Case study: a helical minibinder against a fish C-type lectin domain

The target was a C-type lectin domain-containing protein from Percomorphaceae, a large group of spiny-rayed fishes. C-type lectin domains are best known for recognizing sugars, often with the help of calcium. All structures and binding outcomes described here were produced by computer prediction, not by experiment, so whether any of these designs really binds is unknown.

Target sequence: MLFLEKKCPKGWNMFGHSCYFFSTNPGSWEEGRNDCKNRGGDLVVIDDANEQRFVSTFANKAAWIGLNDKVTEGSWKWVDETSLYLANWEEDQPDNGGGDPEWGEEDCIHVRDDNKASWNDLSCEISLFWICEKV

The binder was an 85-residue helical protein, rich in charged side chains. The substitutions below fell on its second and third helices. The model gave the starting design no reliable placement on the target, so its contacts could not be read. Each mutant was compared with the parent sequence, meaning the best design up to that point.

Starting design: SEELVRQFEALYEQVKELIAQGDKEEEIVVLLKQMRALAREQKAIAQQNPDYKSYFKYMKANLSRIRREASASFLRDERRRAAAQ

Predicted complex (target, then binder):
Amino acid sequence: MLFLEKKCPKGWNMFGHSCYFFSTNPGSWEEGRNDCKNRGGDLVVIDDANEQRFVSTFANKAAWIGLNDKVTEGSWKWVDETSLYLANWEEDQPDNGGGDPEWGEEDCIHVRDDNKASWNDLSCEISLFWICEKV
Amino acid sequence: SEELVRQFEALYEQVKELIAQGDKEEEIVVLLKQMRALAREQKAIAQQNPDYKSYFKYMKANLSRIRREASASFLRDERRRAAAQ
């Protein structure tokens, strides 16, 4: 499968060989994921420091990314079902894997609206913006 | 489908070769994202036909493995570049 030179859909931003959409309305993590799927993608999966830096450039609102610990508490999984490996940037790892089993059954990861788009875990029900990625 | 597995395996081998060459981070990430797209397509097929669930499971496990190997190589390459200063 070769990358073809192709412009991203209207309203999307290109970085590398992917297209990214920053939502204009907030919602829960699941609402964001469904929106991304309806657009032909999924919530963003950040593969390296360059992609994180790109996200930090465009994230001016707290936004969901494609990472959660819904299946196993404290075990972070991307929406492509792969496990989180220690990222090249290290500093922005989730604090604790989230959950009080009684109350915080599942946590999801968002980027903050700071200069680094640092990662933070919150209950997946909280209403935030989200970032979609389409290859 | 078996074709998606063949395409996935070809990309897997290309990523391993690029890791061995060193300093190929941009090229590796492109291939990893293509592998993710193939796995997503296989998942959709497996949801409609259980006979393909094992293919998806295989692709998912190997995507996770190669992403880990790639991430480790990125750190190693960065340290090597820094040491050459």

1. Taken on its own, R68K, on helix 3, was predicted to be binding-neutral, and the parent sequence was kept. R68 had no dependable contacts to compare. In the mutant, K68 lay against the target's Y85. Both side chains are long and positively charged, which may be why little changed.

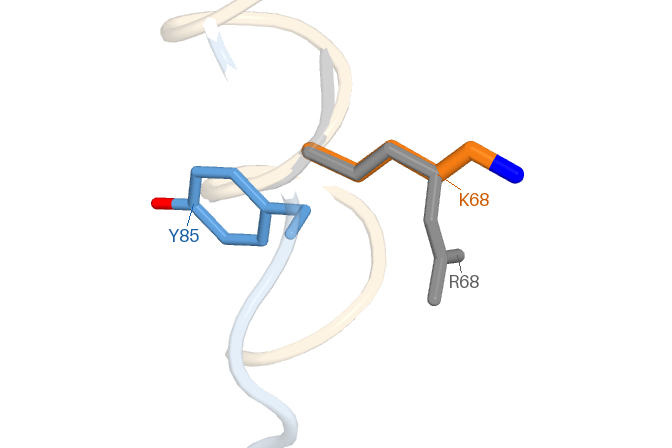
Close-up of R68K, with the target's Y85 in blue, the old side chain in gray and the new one in orange. The close-ups each come from a single predicted structure, whose polar contacts are dashed; the description keeps to bonds found in a majority of the models.

2. The R67T mutant, modelled in complex with the target, was seemingly a weaker binder, and the parent sequence stood. Position 67 is also on helix 3. Neither the arginine nor the threonine was placed reliably, so the contacts offer no explanation. Threonine is shorter and uncharged, and the loss of positive charge is one possible cause.

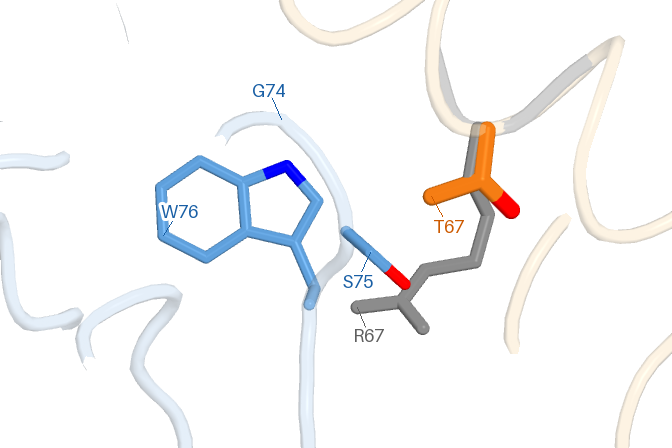
Close-up of R67T, the old binder laid onto the new pose, with target residues G74, S75 and W76.

3. It was R67K whose consequences were examined next: binding was predicted to worsen, and the parent sequence was again retained. Lysine keeps the positive charge of arginine, so charge alone does not account for this result. With no reliable placement before or after, the contacts leave it unexplained.

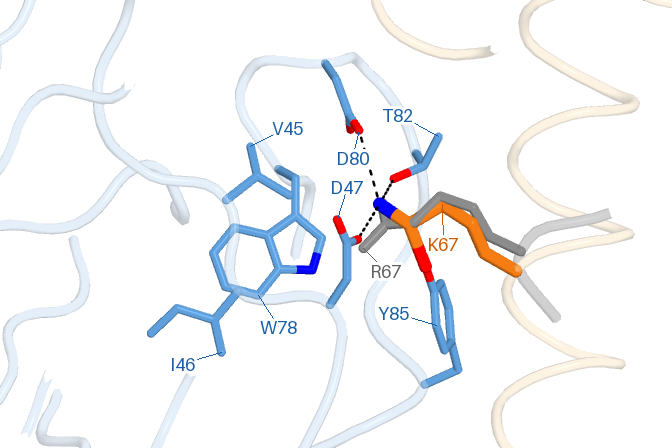
Close-up of R67K, with target residues V45, I46, D47, W78, D80, T82 and Y85.

4. Taken together, V30I + Q34L, both on helix 2, appeared in the predictions to favor binding, and the pair was carried forward into the parent sequence. The binder now had readable contacts. I30 lay against the target's H17, and L34 just grazed V135. Both substitutions add greasy surface, which may have helped the helix settle, but the pair was not separated.

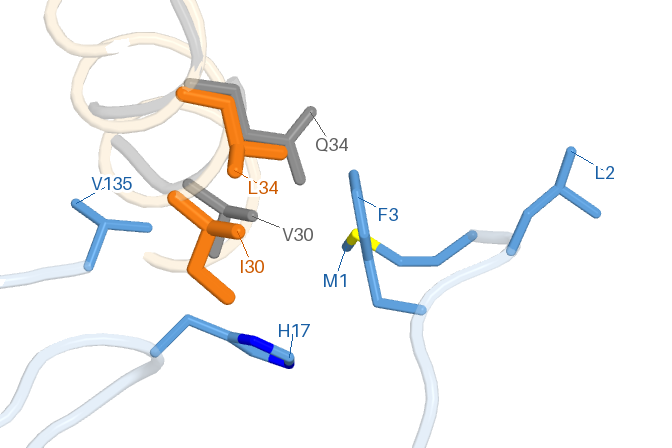
Close-up of V30I + Q34L, with target residues M1, L2, F3, H17 and V135.

5. The E25R + F56Y mutant, modelled in complex with the target, was seemingly a weaker binder, and neither substitution was kept. On helix 2, E25 had rested against the target's D48 despite their like charges. R25 stayed there and formed salt bridges with D48 and E90. On helix 3, Y56 kept F56's contact with E81 and added a hydrogen bond to it, while the binder's S71 newly touched N88. These gains do not explain the decline.

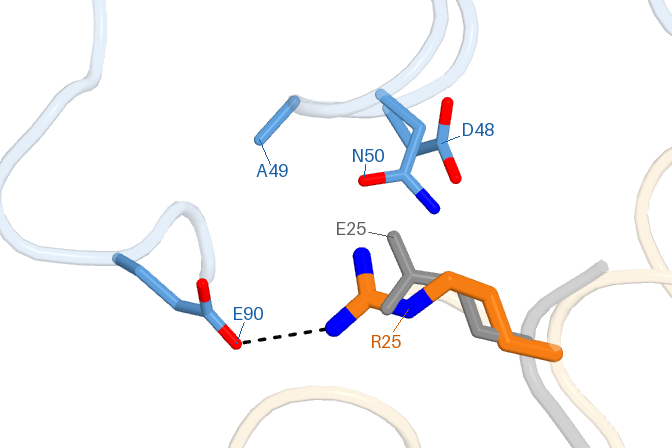
Close-up of E25R, with target residues D48, A49, N50 and E90.

6. It was R40D, on helix 2, whose consequences came next: binding was predicted to worsen greatly, and the parent sequence was unchanged. R40 had made only slight contact with the target's G40, G41 and D42. D40 had no reliable placement. The substitution puts a negative charge near the target's own D42, so repulsion is a plausible reason.

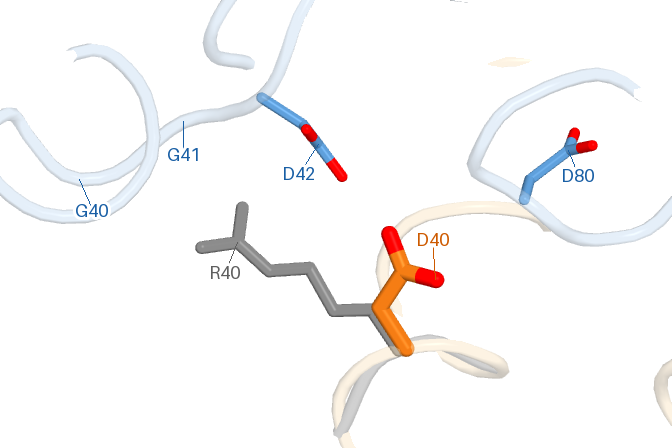
Close-up of R40D, the variant laid onto the earlier design's pose, with target residues G40, G41, D42 and D80.

7. Taken together, R36D + R67D appeared in the predictions to disfavor binding strongly, and the parent sequence was kept. R36, on helix 2, had touched V45 and D80, with salt bridges to D47 and D80. R67, on helix 3, had bridged the same two aspartates while touching and hydrogen-bonding T82. Both aspartate replacements lost their reliable placement. Reversing two positive charges beside target acids probably turned attraction into repulsion, though the shares of the two were not separated.

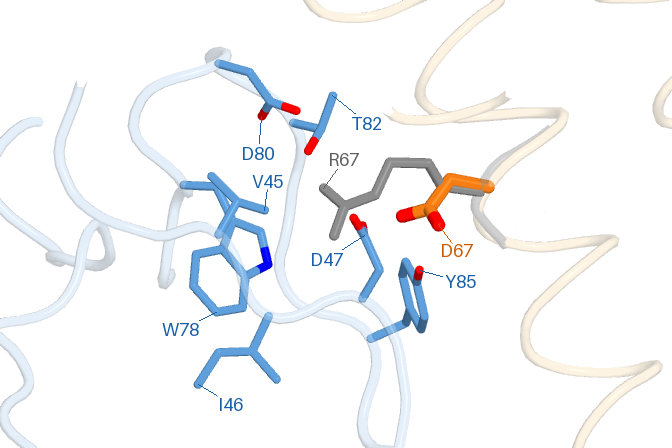
Close-up of R67D, the variant laid onto the earlier design's pose, with target residues V45, I46, D47, W78, D80, T82 and Y85.

8. The V29Y + I30L mutant, modelled in complex with the target, was seemingly a far weaker binder, and the parent sequence stood. These neighbors sit on helix 2, where V29 had rested against D47 and D48, and I30 against H17. Neither new side chain was placed reliably. Tyrosine is much bulkier than valine and may have crowded the interface, but the effect of I30L cannot be told apart from it.

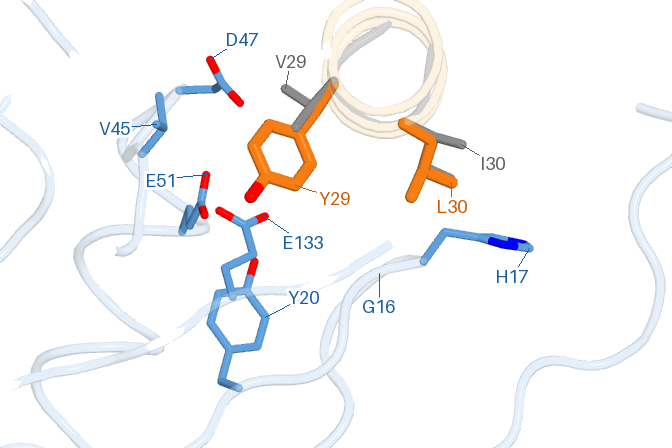
Close-up of V29Y + I30L, the variant laid onto the earlier design's pose, with target residues G16, H17, Y20, V45, D47, E51 and E133.

9. It was R36N + L63T whose consequences came next: binding was predicted to worsen greatly, and neither substitution was carried forward. R36 had bridged D47 and D80, while L63, on helix 3, had lain against T82. Neither replacement had dependable contacts. Asparagine carries no charge to pair with the acids, and threonine is less greasy than leucine. Either loss could have contributed.

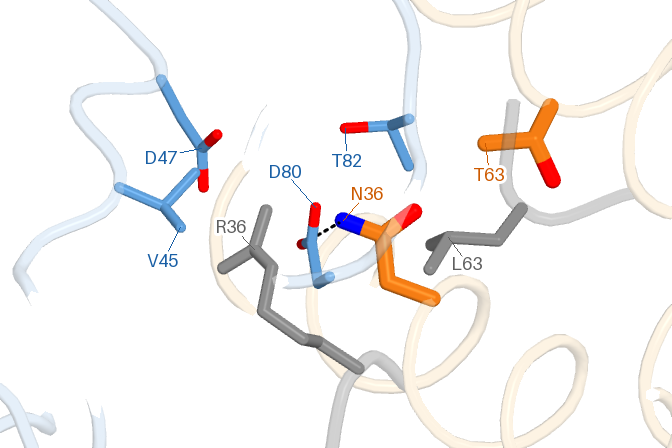
Close-up of R36N + L63T, with target residues V45, D47, D80 and T82.

10. Taken together, R40Y + R67Q appeared in the predictions to disfavor binding strongly, and the parent sequence was retained. R40 had grazed G40, G41 and D42, while R67 had bridged D47 and D80 and engaged T82. Neither Y40 nor Q67 was placed reliably. Both substitutions remove positive charge from a binder facing acidic residues, a likely but unseparated cause.

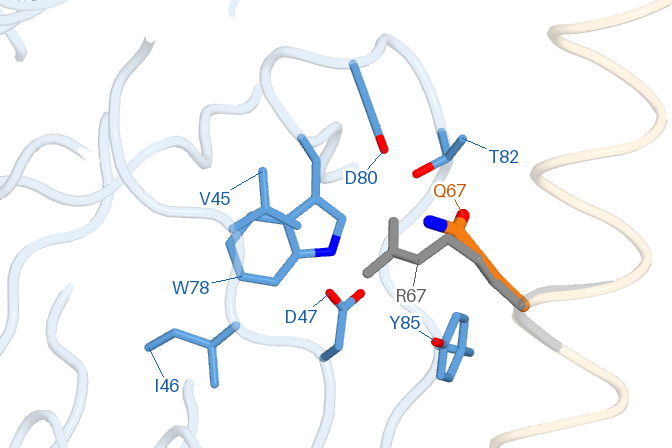
Close-up of R67Q, the variant laid onto the earlier design's pose, with target residues V45, I46, D47, W78, D80, T82 and Y85.

11. The R67K mutant, modelled in complex with the target, was seemingly a stronger binder, and K67 entered the parent sequence. K67 kept every contact R67 had made: salt bridges with D47 and D80, and touch and a hydrogen bond at T82. Elsewhere, the binder's R36 gained a salt bridge with E133, which may have contributed. The same substitution had scored worse in the starting sequence, so its predicted effect depended on the surrounding design.

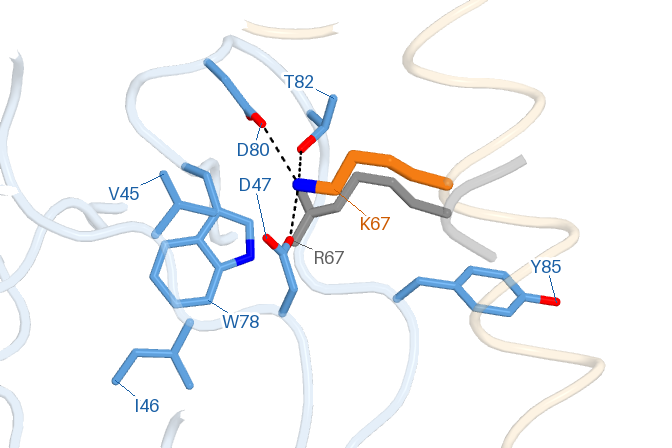
Close-up of R67K, with target residues V45, I46, D47, W78, D80, T82 and Y85.

12. It was I30Q + K67Y whose consequences came next: binding was predicted to worsen greatly, and the parent sequence was unchanged. I30 had rested against H17, and K67 had bridged D47 and D80. Both replacements lost reliable placement. Glutamine is polar where isoleucine was greasy, and tyrosine lacks lysine's positive charge. The pair does not show which mattered more.

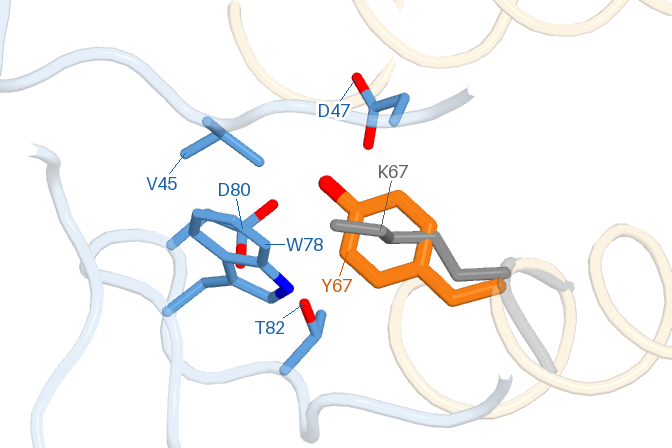
Close-up of K67Y, the variant laid onto the earlier design's pose, with target residues V45, D47, W78, D80 and T82.

13. Taken together, R36K + S64A appeared in the predictions to disfavor binding strongly, and neither was kept. R36 had touched V45 and D80 and bridged D47 and E133. S64, on helix 3, had lain against T82. Neither new side chain was placed reliably. Lysine preserves the charge at 36, so loss of charge is not the answer, and the contacts do not show which substitution did the harm.

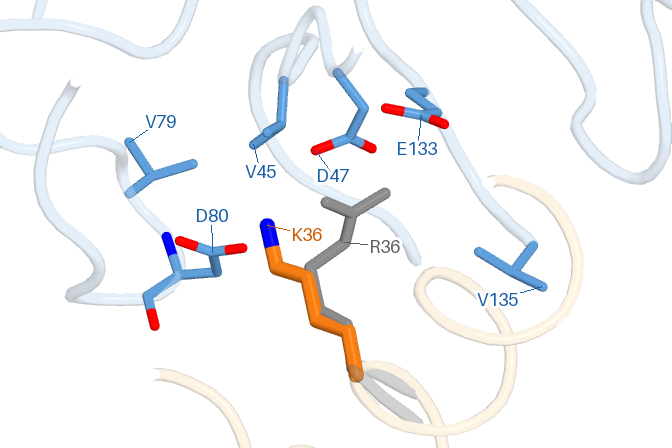
Close-up of R36K, the variant laid onto the earlier design's pose, with target residues V45, D47, V79, D80, E133 and V135.

14. The E25R + A37E mutant, modelled in complex with the target, was seemingly a weaker binder, and the parent sequence stood. R25 again bridged D48 and E90. E37, on helix 2, still touched V135, as A37 had. The binder's S64 and R68 gained hydrogen bonds to Y85, but V29 lost its contact with D47, and R40 lost its touch and hydrogen bond at G41. Those losses may have outweighed the gains.

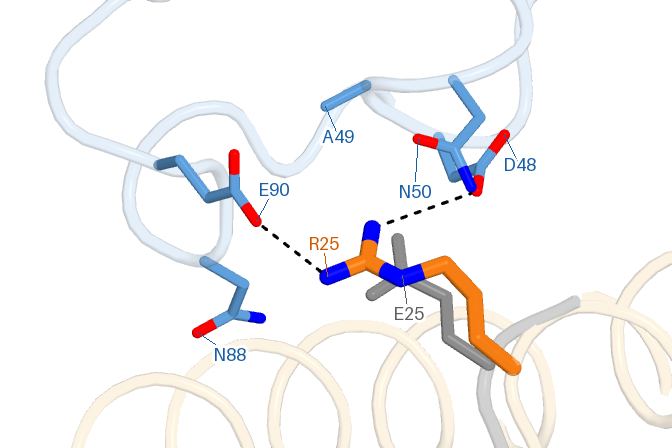
Close-up of E25R, with target residues D48, A49, N50, N88 and E90.

15. It was V29H + R36M whose consequences came next: binding was predicted to worsen greatly, and the parent sequence was kept. V29 had rested against D47 and D48, and R36 had bridged D47 and E133. Neither replacement had a dependable position. Methionine is long but uncharged, so it cannot form those salt bridges, a plausible reason that leaves the part played by H29 open.

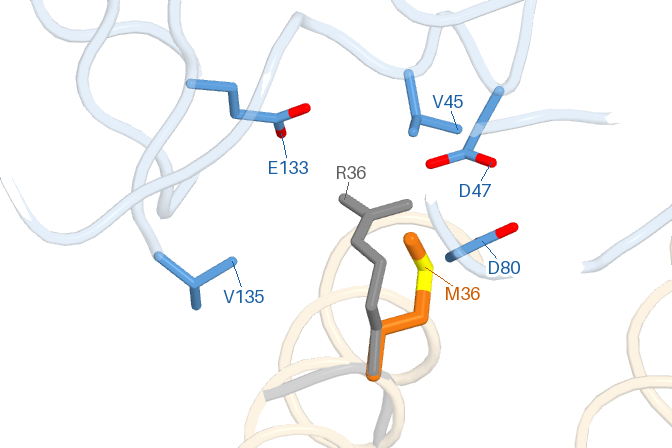
Close-up of R36M, the variant laid onto the earlier design's pose, with target residues V45, D47, D80, E133 and V135.

16. Taken together, R40K + K67L appeared in the predictions to disfavor binding strongly, and neither was carried forward. R40 had touched G41 and hydrogen-bonded to the backbone of G40 and G41, while K67 had bridged D47 and D80. Both contact sets were lost along with the reliable placement. K40 retains a positive charge but L67 does not, so the loss at 67 is the likelier cause, though unproven.

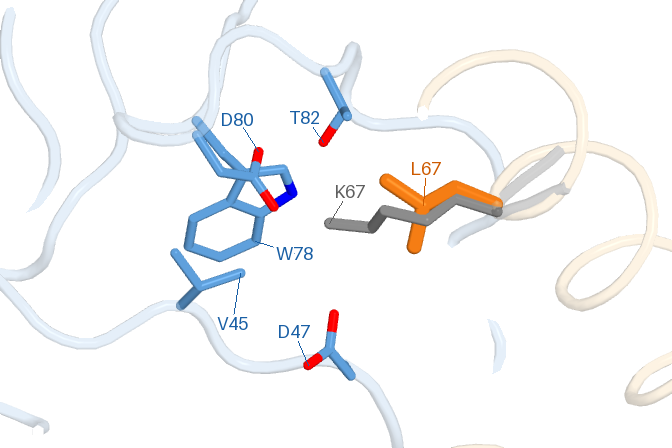
Close-up of K67L, the variant laid onto the earlier design's pose, with target residues V45, D47, W78, D80 and T82.

17. The K33M + K67L mutant, modelled in complex with the target, was seemingly a far weaker binder, and the parent sequence was retained. K33, on helix 2, had bridged D47, E51 and E133, hydrogen-bonded to the backbone of V45, and touched V135. K67 had bridged D47 and D80. Neither replacement was placed reliably. Two positive charges facing target acids were lost at once, which probably explains the fall without dividing the blame.

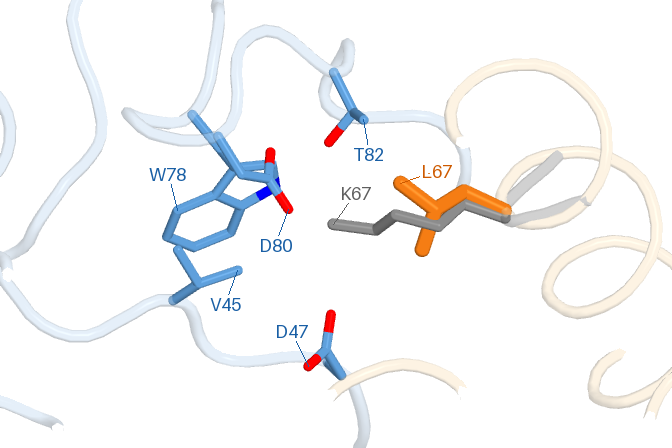
Close-up of K67L, the variant laid onto the earlier design's pose, with target residues V45, D47, W78, D80 and T82.

18. It was S64D + R68K, both on helix 3, whose consequences came next: binding was predicted to improve greatly, and both entered the parent sequence. S64 had only touched T82. D64 touched T82 and Y85, and hydrogen-bonded to Y85 and to the backbone of S83. K68 lay against Y85, which R68 had merely grazed, and the binder's F74 reached L86. The added hydrogen bonds are a reasonable explanation. R68K alone had been neutral in the starting sequence, but the pair was not separated here.

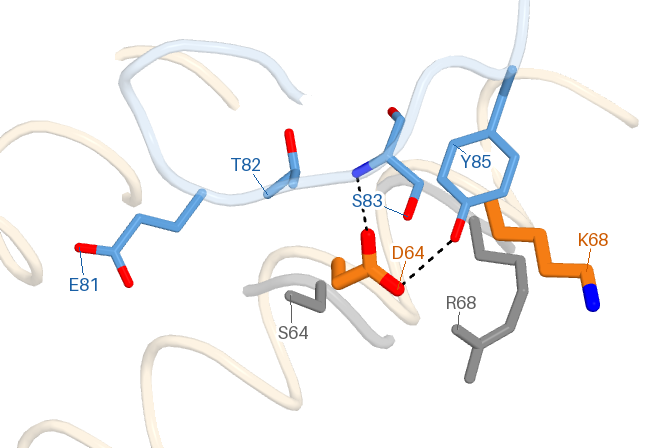
Close-up of S64D + R68K, with target residues E81, T82, S83 and Y85.

19. Taken on its own, R36E appeared in the predictions to disfavor binding strongly, and the parent sequence was unchanged. R36 had bridged D47, D80 and E133 while touching V45 and D80. E36 had no reliable placement. A negative charge among three target acids would be expected to repel them, and here no second substitution clouds the inference.

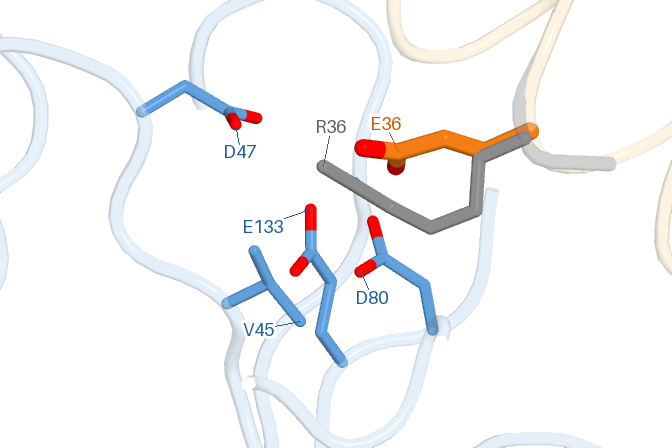
Close-up of R36E, the variant laid onto the earlier design's pose, with target residues V45, D47, D80 and E133.

The best design overall was therefore the mutant from paragraph 18, which carries V30I, Q34L, S64D, R67K and R68K. It was predicted to bind far better than the starting design, with a confidently modelled interface.

Final design: SEELVRQFEALYEQVKELIAQGDKEEEIVILLKLMRALAREQKAIAQQNPDYKSYFKYMKANLDRIKKEASASFLRDERRRAAAQ

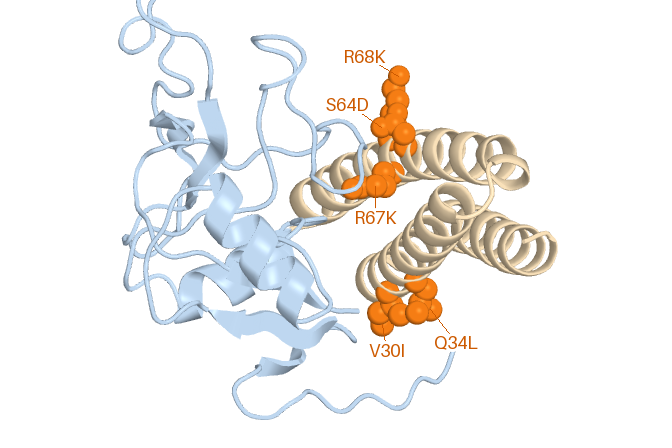
The whole final complex, with the target in pale blue, the binder in pale orange, and the side chains that differ from the start shown as orange spheres.

What this target wants from a binder, as far as the predictions show, is positive charge set against its acidic residues. Binder positions 33, 36 and 67 carry much of the interface, facing the target's D47, D80, E51 and E133. The predictions favor arginine at 36, where reversing the charge was strongly unfavorable on its own, and lysine at 67 once the helix 2 changes were in place. Lysine at 33 also looks valuable, though it was only tested alongside a change at 67. At 40, arginine is favored near G40 and G41, and aspartate is best avoided.

Around these charges, the predictions favor compact, greasy side chains on helix 2: valine at 29 and isoleucine at 30, beside D47, D48 and H17. Bulkier or polar replacements there fared badly, but always in pairs. On helix 3, leucine at 63 suits T82, and aspartate at 64 with lysine at 68 suits the stretch from T82 to Y85. That aspartate shows that a negative charge can serve where it finds hydrogen-bonding partners.

A new salt bridge is no guarantee of improvement. Arginine at 25 gained two in both of its mutants, and both were predicted to be weaker, each time with a second substitution present.